# Side-chain substitutions in a minibinder against Psychrobacter TonB

A surface that mixes long, positively charged side chains with polar amides, aliphatic groups and an exposed strand edge poses a chemical problem: a binder must cover the nonpolar atoms while replacing the water it strips from the polar ones. The site considered here belongs to the energy transducer TonB from Psychrobacter, and the binder is a 92-residue miniprotein. All structures and binding effects are computed estimates that await experimental testing.

Target sequence, possibly a single domain: EKAAQEKAAQEKAAQEKAAQEKAAQEKAAANNKPKSFSASQARWKRKPKFELPQQVDRRARLGEIFNLTLEVIVDKQGNVTKVTVTKSSGNQIVDNATITEVKRSKLHPFTEDNLPVVGKIILPVEYVKK

Starting binder sequence: MYEEVKEQAERLFPDFSDFRISEDLYNFLQILRQEPEGDVYFAFMNKDNEAKAVIEYNLDTGELEVDFFDEYSEEEKEEFREGVLEFIRLNQ

Structure prediction before any mutation:
């Protein structure tokens, strides 16, 4: 009788602890998932220098436009950890140079409730041959 | 020429199946053949256009820098770097 009550209490306590641990893991995982921000919310510590590569500049016509769009993931330290080309400029040299420059950039970490979070931005980049 | 690049990609980069190595090496080779000097910047991607590594290769000195987007062991990083250098050597 008493042993059965103690066993039931131990099982209940174990279930509650497991539920609390699972909830804590889910909260931590949600806190680490990238959160979306606008590109205008990006605050650069080392600003990317988007200049038309000389190889393209030499051959491009006056007024020619190169547009691409990148999805960029920024970690809690402001480092770029993922770059995906969601729309190519149609010129691989332009795309490659842009990816490289974004990888070399640094941002102030994105924040939510004054705590750093992993951020995601959609970054349009445009070059114009002048 | 693409089939030769595909064979080289499979032989030189056997541990990088999450990259689209054959396609990217082919494109890299086209750029190398068009540039007379200086630095060449290139991004290796996966099939979803996610960058996996960026390289900077100096045509004048033969120096190669590689920067990875994911965590890799030092052994894996050196394997990739050596693969790129050997690819360049085979196609010069």
């Amino acid at each position: 009788e008493k042993a059965a009550q103690e066993k039931a209490a131990q099982e209940k306590a174990a279930q509650e602890k497991a539920a609390q641990e699972k909830a804590a893991q889910e909260k931590a995982a949600a806190n680490n998932k990238p959160k979306s921000f606008s590109a205008s919310q990006a605050r650069w510590k080392r600003k990317p220098k988007f200049e038309l590569p000389q190889q393209v500049d030499r051959r491009a016509r006056l007024g020619e436009i190169f547009n691409l769009t990148l999805e960029v993931i920024v970690d809690k330290q402001g480092n770029v950890t993922k770059v995906t080309v969601t729309k190519s400029s149609g010129n691989q040299i332009v795309d490659n140079a842009t990816i490289t420059e974004v990888k070399r950039s640094k941002l102030h970490p994105f924040t939510e409730d004054n705590l750093p979070v992993v951020g995601k931005i959609i970054l349009p980049v445009e070059y114009v041959k002048k | 020429m693409y089939e030769e690049v595909k064979e080289q990609a499979e032989r030189l980069f056997p541990d990088f199946s999450d990259f689209r190595i054959s396609e990217d090496l082919y494109n890299f080779l086209q750029i190398l053949r068009q540039e007379p000097e200086g630095d060449v910047y290139f991004a290796f991607m996966n099939k979803d256009n996610e960058a996996k590594a960026v390289i900077e290769y100096n045509l004048d000195t033969g120096e190669l820098e590689v920067d990875f987007f994911d965590e890799y062991s030092e052994e894996e990083k050196e394997e990739f770097r050596e693969g790129v250098l050997e690819f360049i050597r085979l196609n010069q």

Each variant is compared with the parent sequence, meaning the best design up to that point. Substitutions always refer to the binder.

## 1. Y41F/F69Q

Y41, in the first strand, rests on target T100, while loop residue F69 lies against target K82, V83 and K103. The variant's predicted affinity sinks far below the parent's. No reliable complex emerges. Replacing an aromatic ring with an amide may sacrifice packing, but the lost tyrosine hydroxyl could also contribute.

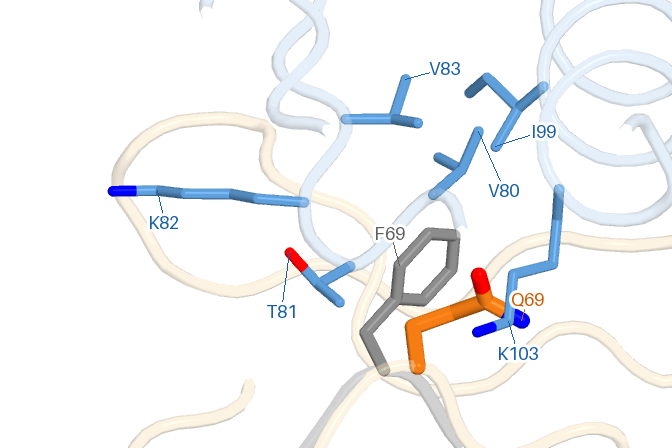
F69Q overlaid on the parent's pose near target K82, V83 and K103, with the old side chain gray, the new one orange and target residues blue. Each close-up shows one of several predicted models, with close polar atoms joined by dashes; only those that persist from model to model count as bonds in the text.

## 2. A51M

Loop residue A51 hydrogen-bonds to target V83, backbone to backbone. In the prediction, A51M leaves the binder holding the target much less tightly. Its placement becomes uncertain, plausibly because methionine needs more room than the closely paired main chains allow.

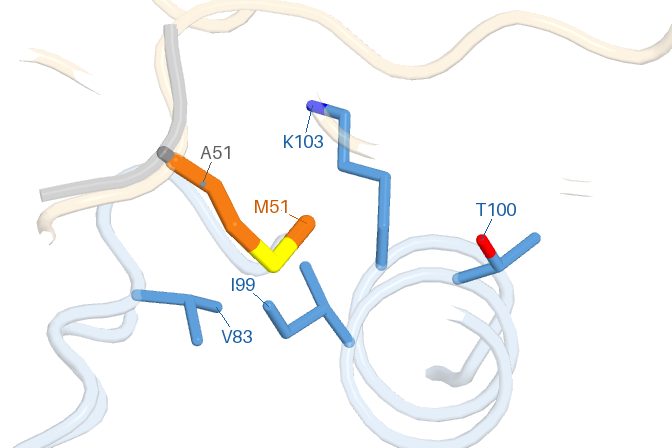
A51M overlaid on the parent's pose, with target V83, I99, T100 and K103.

## 3. N27H/Y41I

N27, in the second helix, packs against and hydrogen-bonds to target Q92, and Y41 touches target T100. The pair seems to hurt modelled binding. H27 and I41 retain these same interactions, so the contacts do not explain the decline.

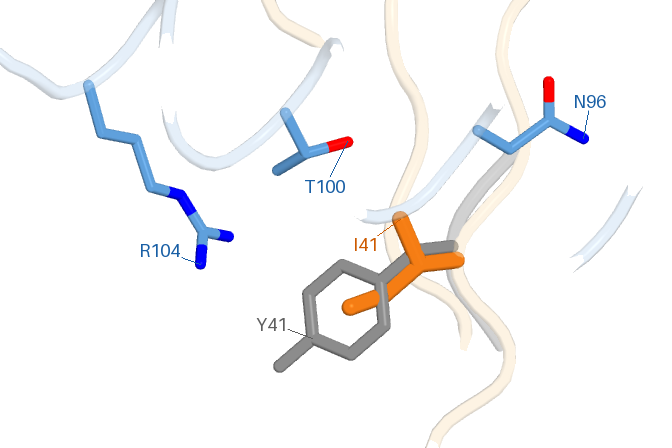
Y41I beside target N96, T100 and R104.

## 4. E35A/F42D

Loop residue E35 touches target Q55 and forms a salt bridge with target R58, while F42, in the first strand, leans on target Q92. The variant's computed affinity falls below the parent's. A35 only grazes Q55, and D42 hydrogen-bonds to target N96. That bond may not repay the lost charge pair and packing.

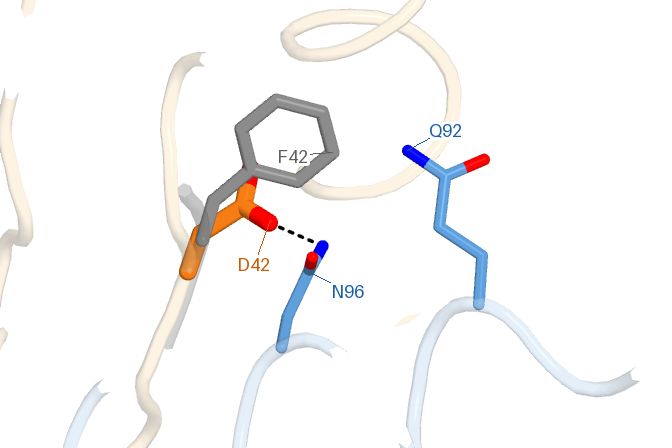
F42D with target Q92 and N96.

## 5. E35Q/F42V

These substitutions neutralize E35, the partner of target R58, and shrink F42, which contacts target Q92. E35Q/F42V is expected to leave the binder far less tightly bound. There is no dependable structure to inspect, and either the missing charge or the missing ring could be responsible.

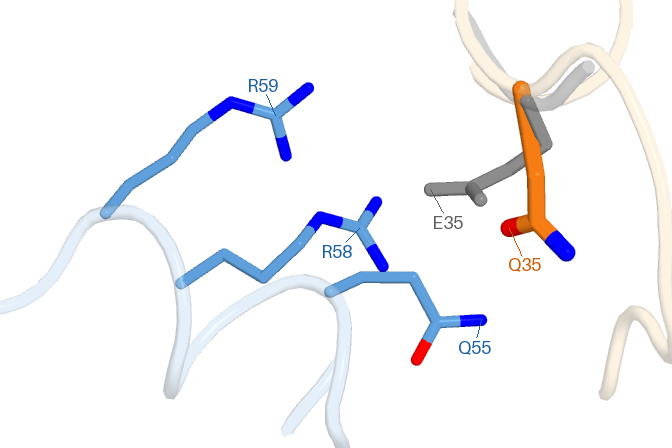
E35Q superposed on the parent's pose near target Q55, R58 and R59.

## 6. E35L/A43R

E35 pairs with target R58. A43, in the first strand, touches target I99 and hydrogen-bonds through its backbone to target N96. The combination appears to hurt predicted binding severely. The binder finds no convincing orientation. Leucine cannot form the salt bridge, and arginine may crowd the target helix.

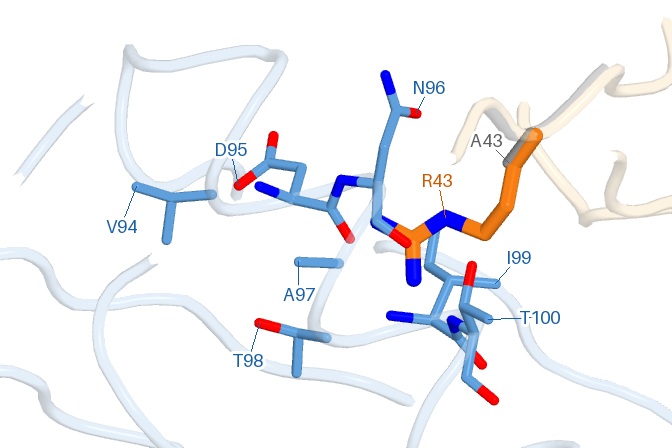
A43R superposed on the parent's pose along target V94 to T100.

## 7. F69W

F69 lies against target V83 and the flanking lysines K82 and K103. With tryptophan, predicted affinity drops far below the parent's. The bound arrangement is uncertain, which suggests that aromatic character is insufficient and that the larger ring fits poorly.

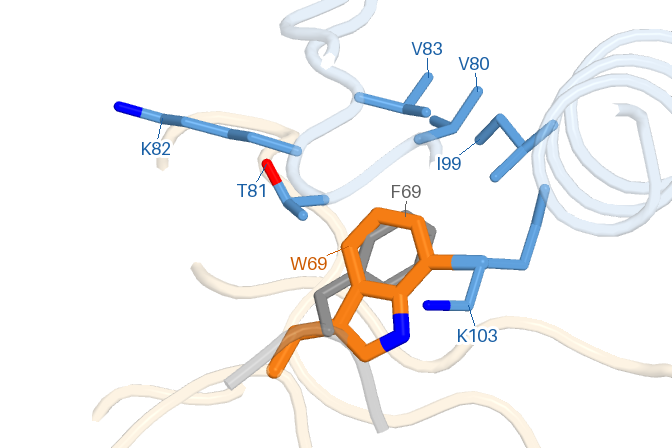
F69W among target K82, V83, I99 and K103.

## 8. F69V

Valine offers a smaller nonpolar group where F69 meets target K82, V83 and K103. As modelled, F69V leaves the binder gripping much more weakly. Again no trustworthy complex results. Valine may fall short of the surface, and together with F69W this points to a need for phenylalanine's particular size and shape.

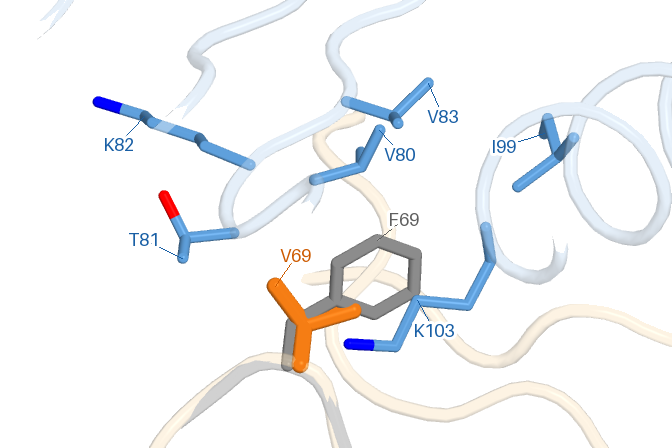
F69V placed on the parent's pose, with target K82, V83, I99 and K103.

## 9. E37D

Loop residue E37 makes no persistent contact with the target. Shortening it to aspartate seems to help computed binding. D37 forms a salt bridge with target R58. Since the charge is unchanged, the gain probably reflects placement, with the shorter, less flexible side chain holding its carboxylate nearer the arginine. E37D is carried forward in the parent sequence.

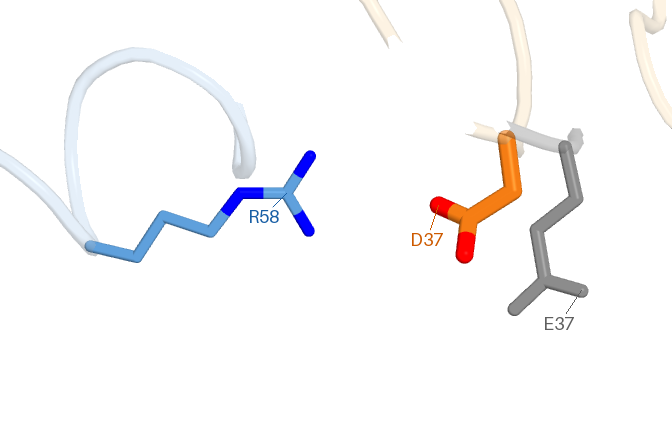
E37D with target R58.

## 10. F19K

F19 occupies a loop and has no lasting target contact. The F19K variant's predicted affinity falls below the parent's. K19 does not engage the target either, so the interface offers no direct explanation. Lysine might disturb the binder's own packing.

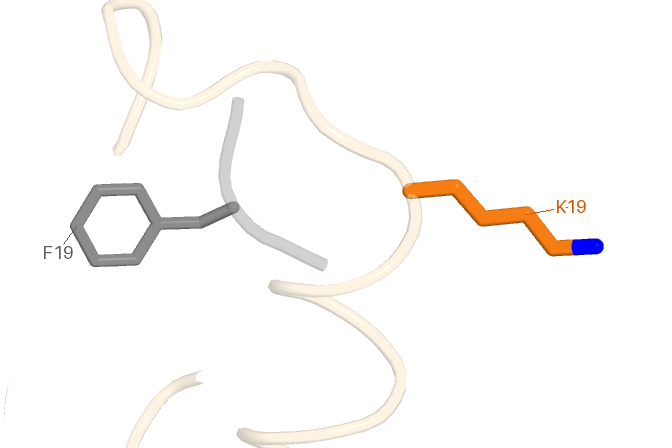
F19K with the parent laid onto the variant's pose and no target residue near enough to draw.

## 11. D48F/E50K

Within one binder loop, D48 brushes target T84, while E50 touches target K82 and T84 and forms a salt bridge with the lysine. This pair appears very damaging to predicted binding. No bound geometry can be assigned with confidence. Charge reversal beside K82 is a plausible cause, although the bulky F48 is not tested separately.

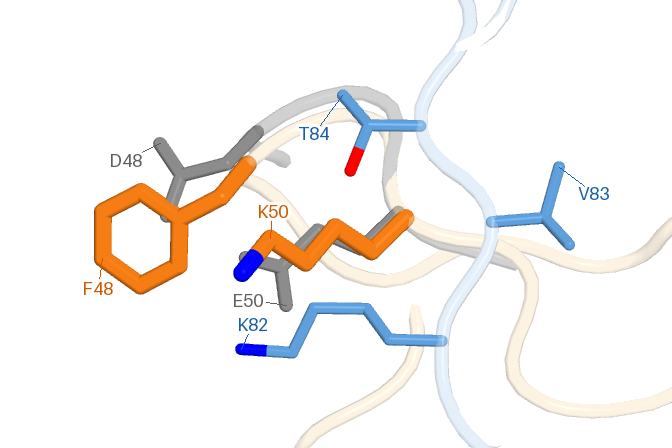
D48F/E50K overlaid on the parent's pose beside target K82, V83 and T84.

## 12. M45L

M45, in the first strand, rests against target I99. M45L is predicted to leave the binder much less tightly attached. L45 still meets I99, and binder N27 gains a hydrogen bond to target Q92. However, E35 loses its salt bridge to target R59, D39 its backbone hydrogen bond to target Q55, and D67 its packing against target K103. Branched leucine may shift how the whole binder sits.

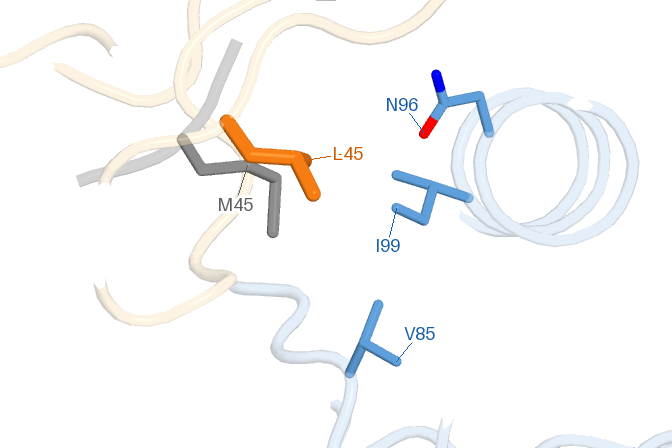
M45L with target V85, N96 and I99.

## 13. F42N

In the current parent, F42 lies against target N96. The variant's modelled affinity drops below the parent's. N42 hydrogen-bonds to N96, and binder D67 gains a salt bridge with target R104, but A43 loses its backbone bond to N96 and F69 its contact with target I99. The new amide may gain its bond at the expense of an existing one.

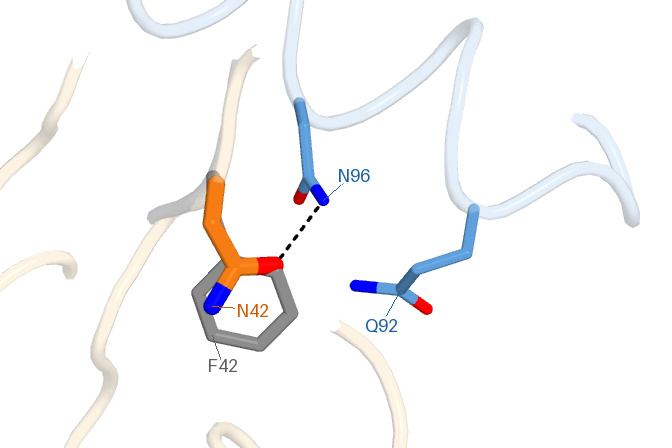
F42N beside target Q92 and N96.

## 14. D67S/F69I

D67, in the third strand, touches target K103, and F69 covers target K82, V83, I99 and K103. By prediction, D67S/F69I leaves the binder far more weakly bound. Its position on the target is unresolved. This agrees with the other F69 replacements, though removing an acid near a lysine may also matter.

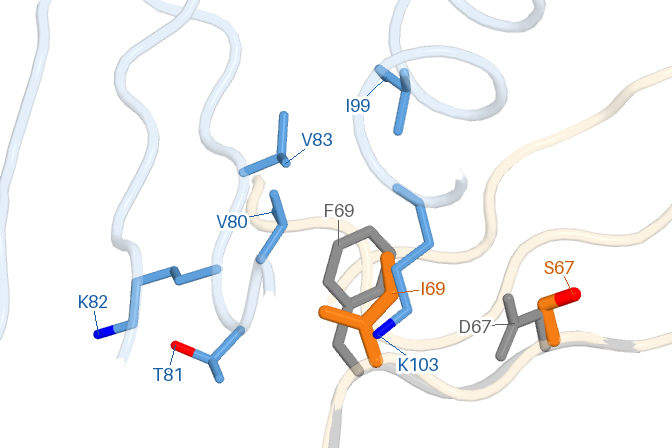
D67S/F69I placed on the parent's pose near target K82, V83, I99 and K103.

## 15. I21G/Y41P

Loop residue I21 has no stable target contact, whereas Y41 sits against target T100. The pair seems to improve predicted binding. G21 remains unengaged, and P41 settles against target N96 and A97. Binder D24 gains a backbone hydrogen bond to target Q92, M45 reaches target V85, and D67 pairs with target R104, while F69 leaves target I99. Compact proline may seat the strand better against the helix, but glycine's flexibility could contribute. Both substitutions join the parent sequence.

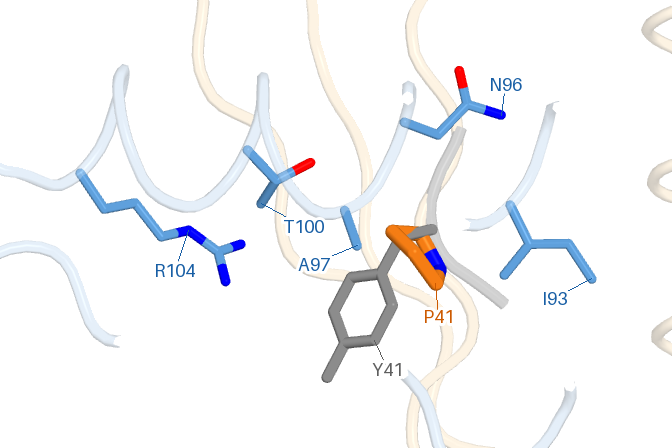
Y41P with target I93, N96, A97, T100 and R104.

## 16. V40I/M45L

V40, in the first strand, only skims target Q55, and M45 now spans target V85 and I99. The variant's computed affinity sinks below the parent's. I40 packs against Q55, but L45 scarcely reaches I99. Binder N27, F42 and E50 gain packing, while D24 loses its bond to target Q92 and P41 its contact with target N96. Poorer nonpolar coverage may outweigh the gains.

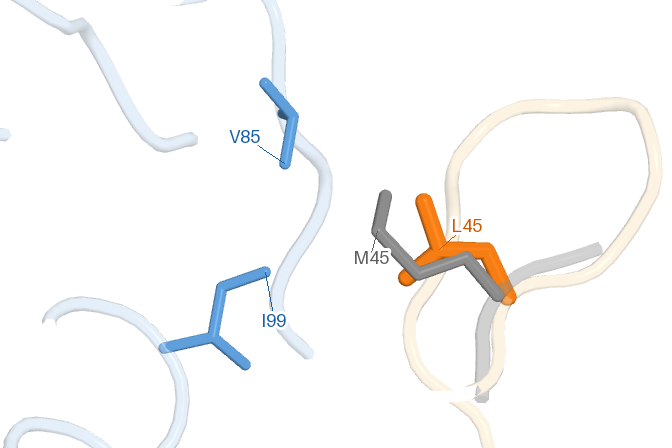
M45L in the double variant, with target V85 and I99.

## 17. M45L

M45, which contacts target V85 and I99, is now replaced alone in the parent carrying P41. M45L is expected to leave the binder holding on much less tightly. L45 makes only glancing contact with target V85, N96 and I99. Binder F42 and E50 gain packing, but the same D24 and P41 interactions disappear. Methionine's longer, flexible chain apparently suits this surface, and the milder decline in variant 16 suggests that V40I partly compensates.

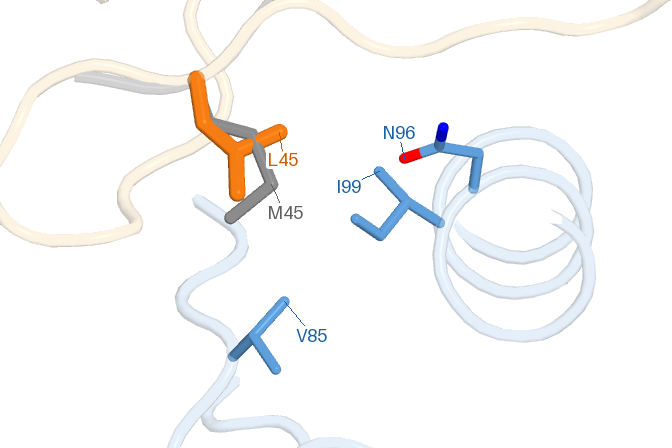
M45L alone, near target V85, N96 and I99.

## 18. D24Q/V40I

D24, in the second helix, hydrogen-bonds through its backbone to target Q92, and V40 lightly touches target Q55. This pair appears to help modelled binding. Q24 keeps the backbone bond and adds packing against Q92, while I40 meets Q55 more fully. Binder E50 gains contact with target T84, and N49 loses packing against target V85. The larger side chains probably extend the contact surface, although neither is tested alone. Both are retained.

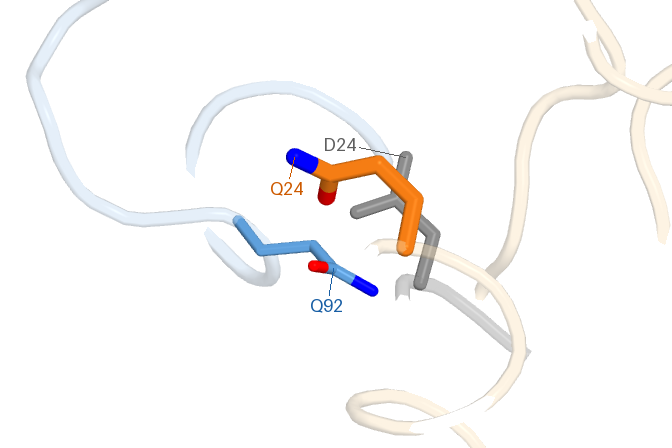
D24Q with target Q92.

## The resulting design and the preferences of the site

Variant 18 is the best design overall. It carries I21G/D24Q/E37D/V40I/Y41P and is predicted to bind far better than the starting sequence, through a confidently modelled interface.

Final binder sequence: MYEEVKEQAERLFPDFSDFRGSEQLYNFLQILRQEPDGDIPFAFMNKDNEAKAVIEYNLDTGELEVDFFDEYSEEEKEEFREGVLEFIRLNQ

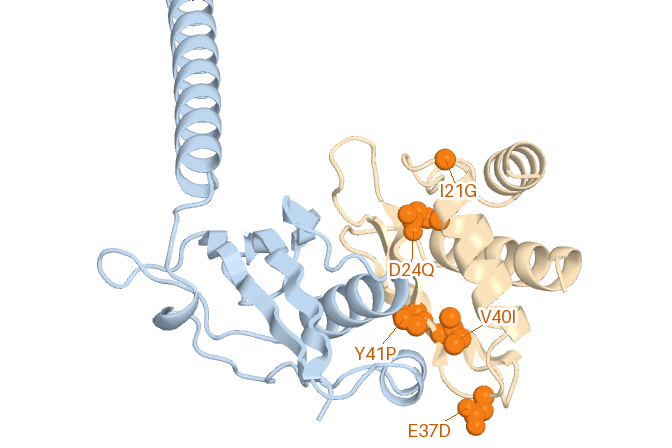
The final complex, with the target pale blue, the binder pale orange and side chains that differ from the start as orange spheres.

The predictions favor closely fitted nonpolar side chains along the target helix and neighboring strand. These include compact P41 against target I93, N96 and A97, small A43 and unbranched M45 against target I99, and F69 across target K82, V83 and K103. Backbone hydrogen bonds from binder N49 and A51 to target V85 and V83 align the chains.

Around this center, the models favor acids facing the target's basic residues: E35 with R58 and R59, D37 with R58, E50 with K82, and E56 and D67 with R104. Binder Q24 and I40 add packing against target Q92 and Q55, respectively.

The same predictions argue against methionine at binder position 51, leucine at 45, lysine at 19, and the tested replacements of F42 or F69. Removing the charge of E35, reversing that of E50 and enlarging A43 also look unfavorable, though that evidence comes only from paired substitutions.